Engineer: A phenylalanine in a loop of the target sits at the heart of this site, ringed by binder side chains. The target is the outer membrane lipoprotein Blc, from Gammaproteobacteria, and the design is a 64-residue minibinder.

Target sequence: MVSFMNRSFGFSAASITPDRSFPTADNVDLDRYMRDWYVIAHIPPKVTRTAHNSIERYRRKGDDQIDVTFTFRKDGPNGAHKTMNPTGFVVPNTGNAVWAMQFVWPIKMQFVVSYVDDDYQTTIVARERRDFVWIMAATPQISDDAYDALVERVRQIGYDMSKLRKVPQQPAESHVSLA

Starting binder: MISKKEYEKILLKIFEKKAKKLVKLFGNDKDLKEYIYFLFDLLDDENRVIFFKRLDYFIKKYSQ

Folding the sequences together gives this model.
Amino acid sequence: MVSFMNRSFGFSAASITPDRSFPTADNVDLDRYMRDWYVIAHIPPKVTRTAHNSIERYRRKGDDQIDVTFTFRKDGPNGAHKTMNPTGFVVPNTGNAVWAMQFVWPIKMQFVVSYVDDDYQTTIVARERRDFVWIMAATPQISDDAYDALVERVRQIGYDMSKLRKVPQQPAESHVSLA
Amino acid sequence: MISKKEYEKILLKIFEKKAKKLVKLFGNDKDLKEYIYFLFDLLDDENRVIFFKRLDYFIKKYSQ
């Protein structure tokens, strides 16, 4: 129903790139980043506050565009399955760490890969405004030590940590296929 | 004169009126409603004003 709002068009990157002091990954290998990321914790928009099993899937769409599939279960692990499909536009000369996300033309929203580990097993997506943040992993569960380290990184960016909420994640075999 | 919180409440009121009109044109589709509420929440105040213009465009387009 909402597909008529999501259009892939070119954009100006001037207002999307964060200040150089904002913690941003130096160089993101896009092909390694193109995977299903389980959301472990977030400071979320209201609609996704009760999300369970949230997954961000990234796939290349041509040279500098990313097809995003964001899915979750609303209000419980067996709740209504929801899907959103914005387009990401990789901002040139940012080491692939800054994308412009478009849910509705002509609006572009900042998406910063603030951190990704050397093995591409954990990542933090942030915004310079510090309004929303996503802690994500290649697996639906991570160790307490790994989680605590990621939470500390979010705190150091300057987020209000009282708003951070874990996303309940069932084992991977319990998730609905994204196809 | 008005606070940031008061301004945001005004924007929410404007949004809800436009959202109701658009969603009604699509048979009160729940997915459409949830998506545009998600967008409103996700956007800062400046982009919300741009979003209202897009909502007005869709309302006009689909009222025919």

How do they fit together?

Analyst: Every structure and binding outcome here is a computed prediction, with no experiment behind it. The binder's second helix lies across that phenylalanine, target Phe103. Its third helix meets the target loop from Val104 to Ile107, and its first reaches target Phe4.

Engineer: The first candidate changes Phe38 to Val and Asp41 to Ile in the binder's second helix. How does it fare?

Analyst: It is strongly disfavored by the calculation. In the starting design, Phe38 rests against target Pro45, Val47, Thr48, Met84 and Phe103, while Asp41 hydrogen-bonds to the backbone of target Lys46. The candidate has no reliable placement, so neither substitution can be singled out.

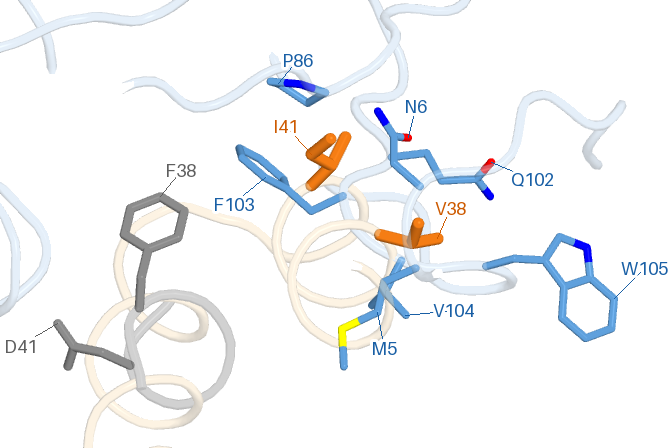
Phe38 to Val and Asp41 to Ile are overlaid on the earlier pose, with old side chains gray, new ones orange, and target residues including Met5, Phe103 and Trp105 blue. Here and below, any dashes link polar atoms that lie close in one sampled model; only those that persist from model to model count as bonds in the text.

Engineer: What about Phe38 to Tyr?

Analyst: The calculation strongly favors it, and it becomes the incumbent, the design to build on and compare against. Tyrosine keeps the same target neighbors while adding a hydroxyl. Nearby, binder Glu34 gains packing against target Lys74 and Lys82, and binder Leu42 against target Pro45. No hydrogen bond appears for the hydroxyl, so a closer seating of the helix is one possible explanation.

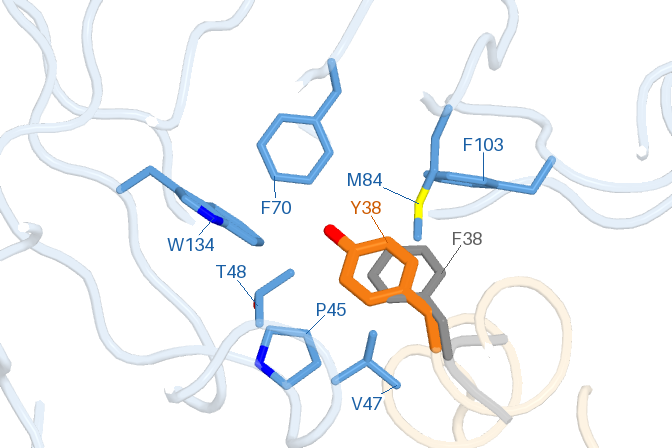
Phe38 to Tyr is shown with target Pro45, Val47, Thr48, Met84 and Phe103.

Engineer: And Asp44 to Ser, in the loop after that helix?

Analyst: That is heavily disfavored. In the incumbent, Asp44 only grazes target Arg129, yet with serine the binder's position becomes uncertain. The negative charge may help near an arginine, or aspartate may shape the loop, but so faint a contact does not explain the result.

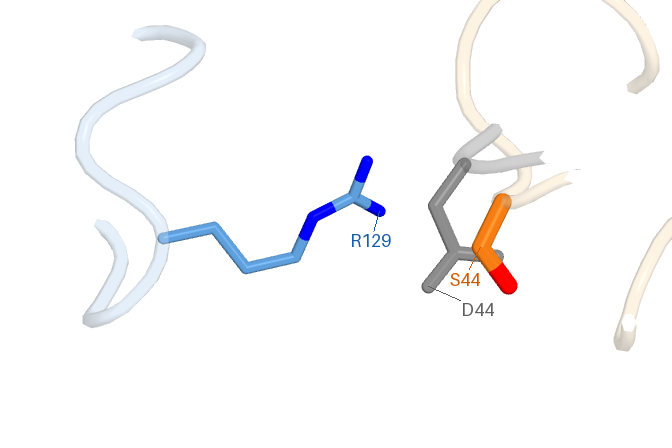
Asp44 to Ser is shown with target Arg129.

Engineer: In the third helix, what comes of Phe51 to Asp with Arg54 to Ile?

Analyst: The pair is disfavored by a wide margin. Phe51 lies against target Val104 and Ile107, and Arg54 meets target Trp105 and Pro106, hydrogen-bonding to the Trp105 backbone. No dependable arrangement emerges afterward. Putting a carboxylate against nonpolar side chains is usually costly, though this candidate cannot separate the two substitutions.

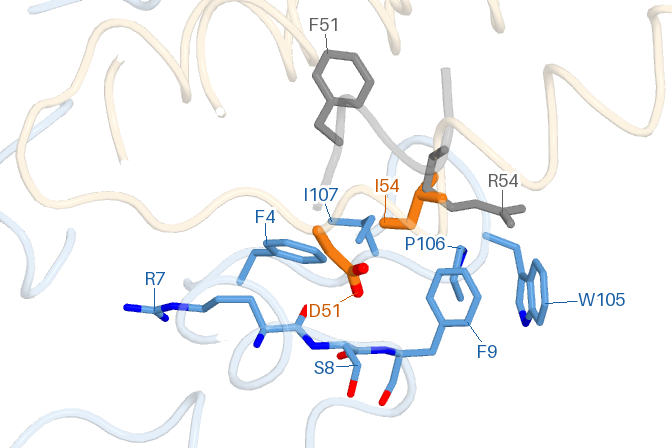
Phe51 to Asp and Arg54 to Ile appear with target residues including Trp105, Pro106 and Ile107.

Engineer: How does Arg54 to His do alone?

Analyst: It is sharply disfavored. The prediction no longer settles on a placement, so there are no new contacts to compare with arginine's. Perhaps the short, polar ring is a poor match for the target loop around Trp105.

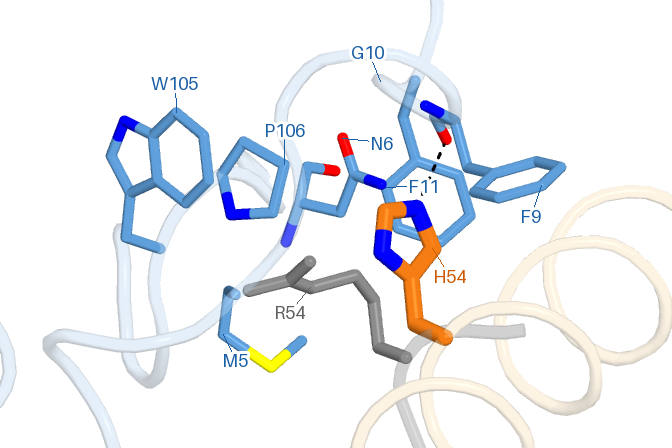
Arg54 to His appears with target residues including Phe9, Trp105 and Pro106.

Engineer: Take Glu8 to Gln in the first helix, with Asp29 to Asn in the following loop.

Analyst: This candidate is favored and becomes the incumbent. Position 8 has no lasting target contact before or after, while position 29 goes from none to brushing target Met1. Binder Asp41 also gains a salt bridge to target Lys46. Both substitutions remove a negative charge, but the contacts do little to explain the gain or apportion it.

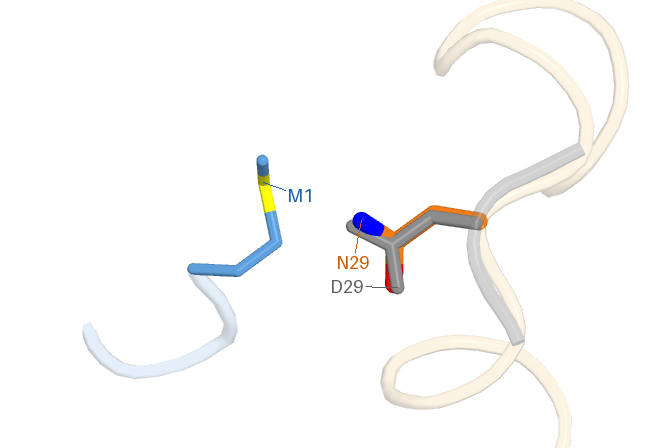
Asp29 to Asn is shown with target Met1.

Engineer: What does Arg54 to Trp give?

Analyst: The calculation disfavors it. Tryptophan keeps arginine's contact with target Val104 and reaches target Phe9 and Phe11, but leaves Trp105 and Pro106 and gives up the backbone hydrogen bond. The salt bridge from binder Asp41 also disappears. New aromatic neighbors apparently do not make up for what is lost.

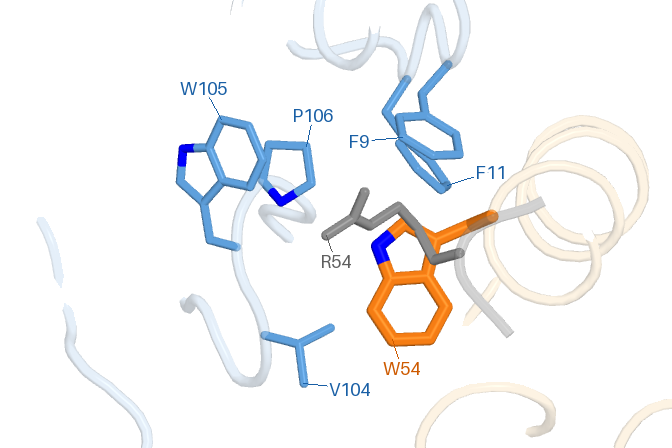
Arg54 to Trp is shown with target Phe9, Phe11, Val104, Trp105 and Pro106.

Engineer: And Tyr38 to Val with Asp44 to Gln?

Analyst: Together they are strongly disfavored. Valine still touches target Val47 and Met84 but loses the ring's contacts with Pro45, Thr48 and Phe103. Gln44 lies against target Arg129 more fully than aspartate does, though without the opposing charge. An underfilled patch at 38 is a plausible cause, but position 44 is also sensitive by itself.

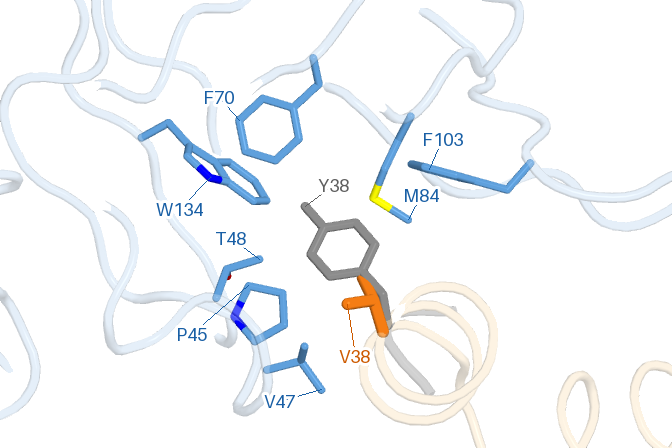
Tyr38 to Val appears with target Pro45, Val47, Thr48, Met84 and Phe103.

Engineer: What happens with Leu32 to Tyr and Leu39 to Phe, both in the second helix?

Analyst: The calculation disfavors them heavily. Leu32 sits against target Val2 and Met5, whereas Tyr32 has no consistent partner. Phe39 retains target Phe103, Val104 and Met109 and adds Ile107, but the binder shifts, and its Leu42, Leu43 and Arg54 each lose some packing. The larger rings may be pushing the helix out of place.

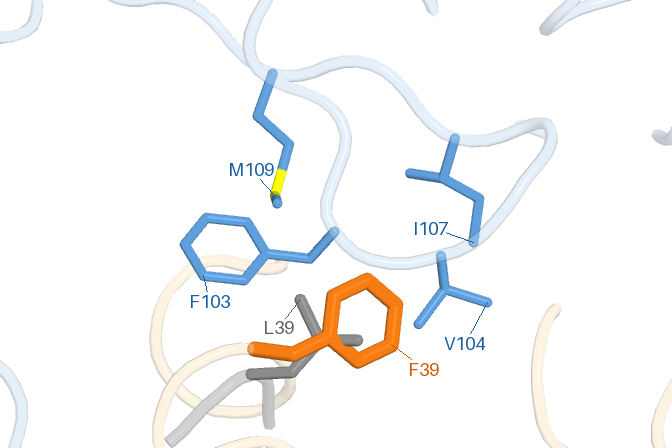
Leu39 to Phe is shown with target Phe103, Val104, Ile107 and Met109.

Engineer: How about Tyr37 to Ile with Leu39 to Trp?

Analyst: That pair is also strongly disfavored. Tyr37 only skims target Val47, while Leu39 sits within the nonpolar interface, and the candidate cannot be placed with confidence. Crowding at 39 would fit both this and the phenylalanine candidate, although each carries a second substitution.

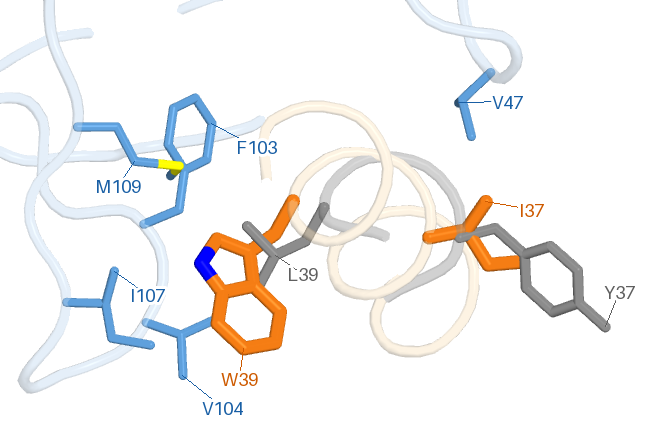
Tyr37 to Ile and Leu39 to Trp appear with target Val47, Phe103, Val104, Ile107 and Met109.

Engineer: And Glu34 to Trp, on the same helix?

Analyst: It is disfavored by a large margin. Glutamate lies against target Val47, Lys74 and Lys82, forming a salt bridge with Lys82. Tryptophan leaves the lysines, contacts target Val47, Thr48, Phe72 and Met84, and hydrogen-bonds to the Val47 backbone. Binder Leu39, Asp41 and Leu42 lose interactions too. An acid seems to suit this positively charged edge better than a bulky ring.

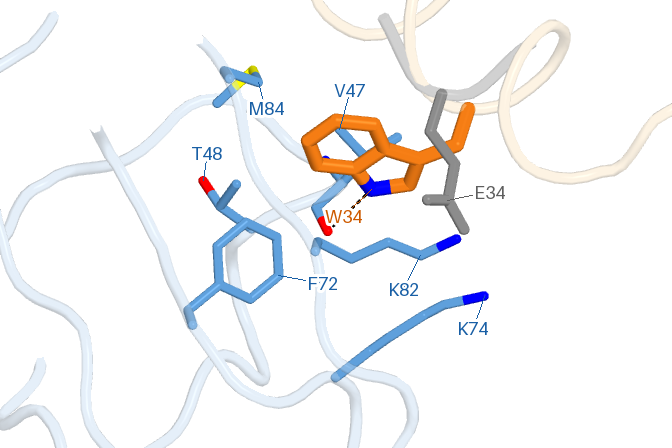
Glu34 to Trp is shown with target Val47, Thr48, Phe72, Lys74, Lys82 and Met84.

Engineer: What of Phe26 to Ala in the first helix, with Phe58 to Leu in the third?

Analyst: The calculation sharply disfavors the combination. Both original rings touch target Phe4, and Phe58 also meets target Met5. With the smaller side chains, no trustworthy complex emerges. They may cover that target helix poorly, or give less support to the binder's own fold.

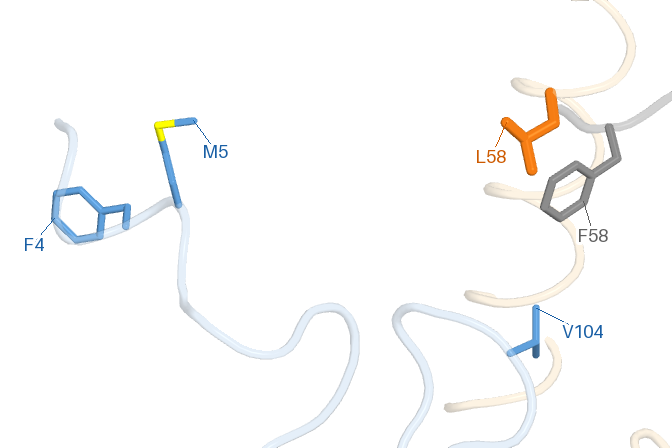
Phe58 to Leu appears with target Phe4, Met5 and Val104.

Engineer: What does Arg54 to Ile do by itself?

Analyst: It comes out about level, so the incumbent stays. Isoleucine loses target Trp105 and the hydrogen bond, but keeps Val104 and Pro106 and adds Ile107. That bond is therefore dispensable in the prediction. Fitting along this loop may matter more, something tryptophan does only partly and histidine may fail to do. The result also points toward Asp51 as the trouble in the earlier pair, although the background differs slightly.

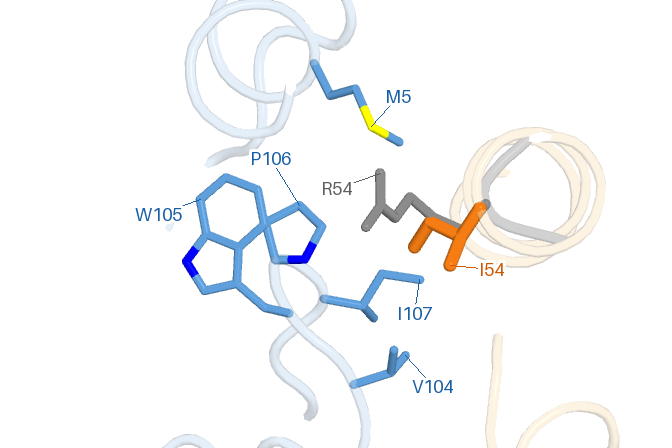
Arg54 to Ile is shown with target Met5, Val104, Trp105, Pro106 and Ile107.

Engineer: Consider Asp31 to Trp in the second helix and Asn47 to Val in the third.

Analyst: This candidate is disfavored. Position 31 trades a salt bridge with target Lys82 for packing against target Phe72, Lys82 and Met84, while position 47 touches target Ile107 either way. Losing the charge pair could be the cost, as at 34, but the valine may contribute.

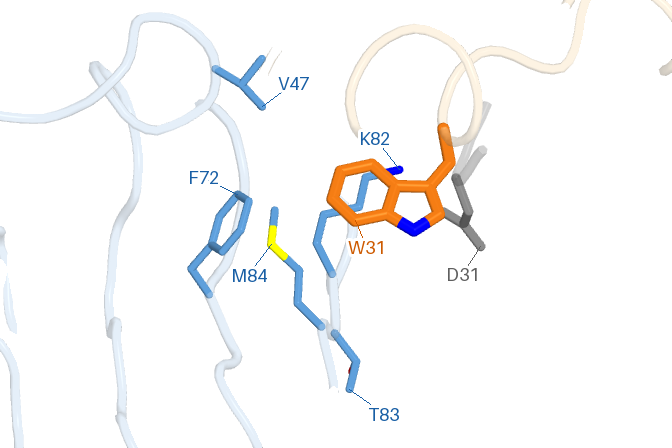
Asp31 to Trp appears with target residues including Phe72, Lys82 and Met84.

Engineer: And Asp41 to Glu with Leu42 to Met, at the end of the second helix?

Analyst: The calculation has no real preference, and the incumbent remains. Glu41 keeps the hydrogen bond to the target Lys46 backbone and reaches target Phe132, but loses the salt bridge. Met42 exchanges target Phe103 for Trp134 and retains the backbone hydrogen bond to target Arg127. Similar chemistry seems to do a similar job.

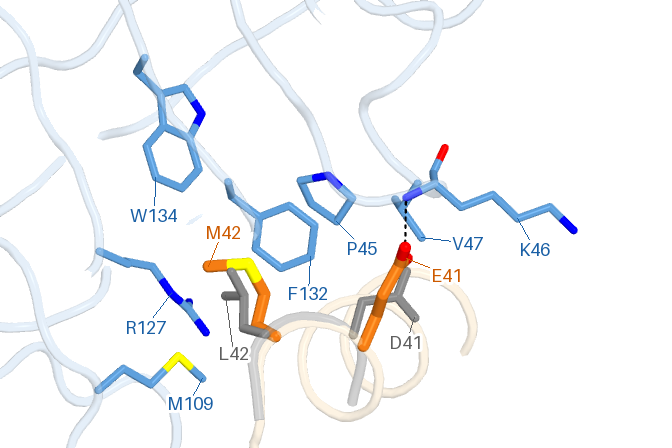
Asp41 to Glu and Leu42 to Met appear with target Pro45, Lys46, Arg127, Phe132 and Trp134.

Engineer: How do Lys30 to Glu and Leu39 to Val fare, on that same helix?

Analyst: They are favored by the calculation, and both pass into the incumbent. Position 30 has no persistent target contact in either form. Val39 keeps target Phe103 and Val104 but lets go of Met109. Binder Phe51 gains contact with target Val104, while binder Asp41 loses its salt bridge. A compact residue at 39 may let its neighbors settle, consistent with the candidates carrying rings there, but the charge reversal at 30 could also be responsible.

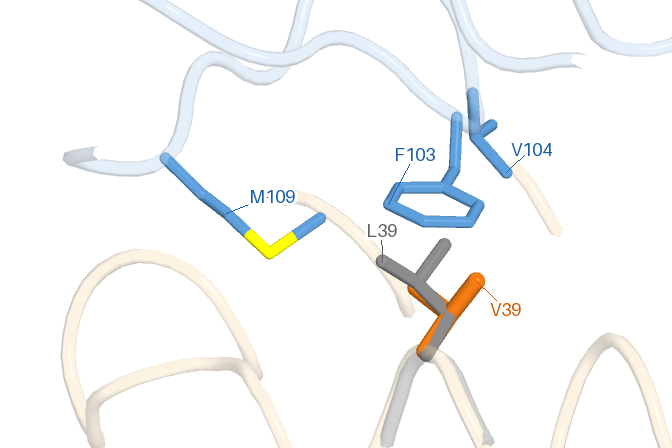
Leu39 to Val is shown with target Phe103, Val104 and Met109.

Engineer: What about Leu42 to Met with Phe51 to Leu?

Analyst: The result is roughly a tie, and neither is kept. Met42 meets target Pro45, Phe103, Met109 and Phe132 as leucine does, keeping the backbone hydrogen bond to target Arg127 but not that to Arg129. Leu51 still covers target Val104 and Ile107, suggesting that nonpolar character matters more there than a ring.

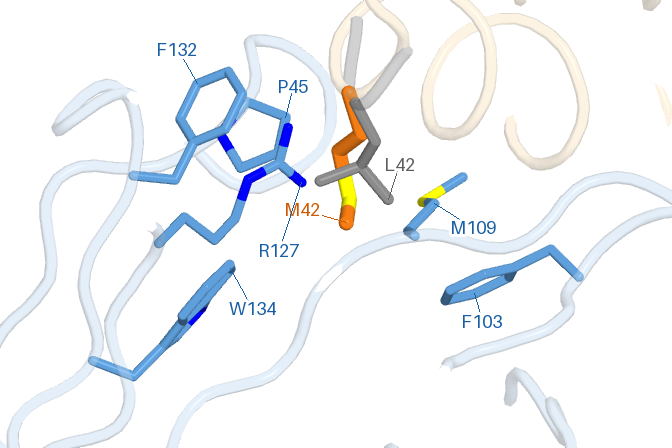
Leu42 to Met appears with target Pro45, Phe103, Met109, Arg127 and Phe132.

Engineer: Which design stands best overall?

Analyst: The one carrying Glu8 to Gln, Asp29 to Asn, Lys30 to Glu, Phe38 to Tyr and Leu39 to Val. It is strongly favored over the start, and its interface is predicted with confidence.

Final binder: MISKKEYQKILLKIFEKKAKKLVKLFGNNEDLKEYIYYVFDLLDDENRVIFFKRLDYFIKKYSQ

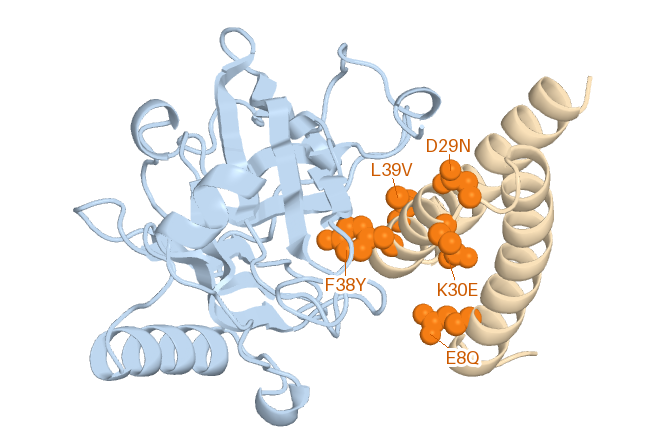
The whole final complex shows the target in pale blue and the binder in pale orange, with side chains that differ from the start as orange spheres.

Engineer: So what does this target want from a binder?

Analyst: The predictions favor a closely fitted nonpolar center around target Phe103, supplied by binder Tyr35, an aromatic ring at 38, preferably tyrosine, a compact aliphatic residue at 39, and leucine or methionine at 42. Along the target loop from Val104 to Ile107, they favor a nonpolar residue at binder position 51 and arginine or isoleucine at 54. They also favor keeping binder Leu32, Phe26 and Phe58 against the target's amino-terminal segment.

At the edges, the predicted preference is for acids at binder positions 31 and 34 facing target Lys82, aspartate or glutamate at 41 for the target Lys46 backbone, and aspartate at 44, for reasons the contacts leave unclear. The calculation argues against tryptophan at 34, serine at 44, and histidine or tryptophan at 54. Paired substitutions also cast doubt on valine at 38, large rings at 39 and an acid at 51. Larger side chains often find new contacts here without improving predicted binding.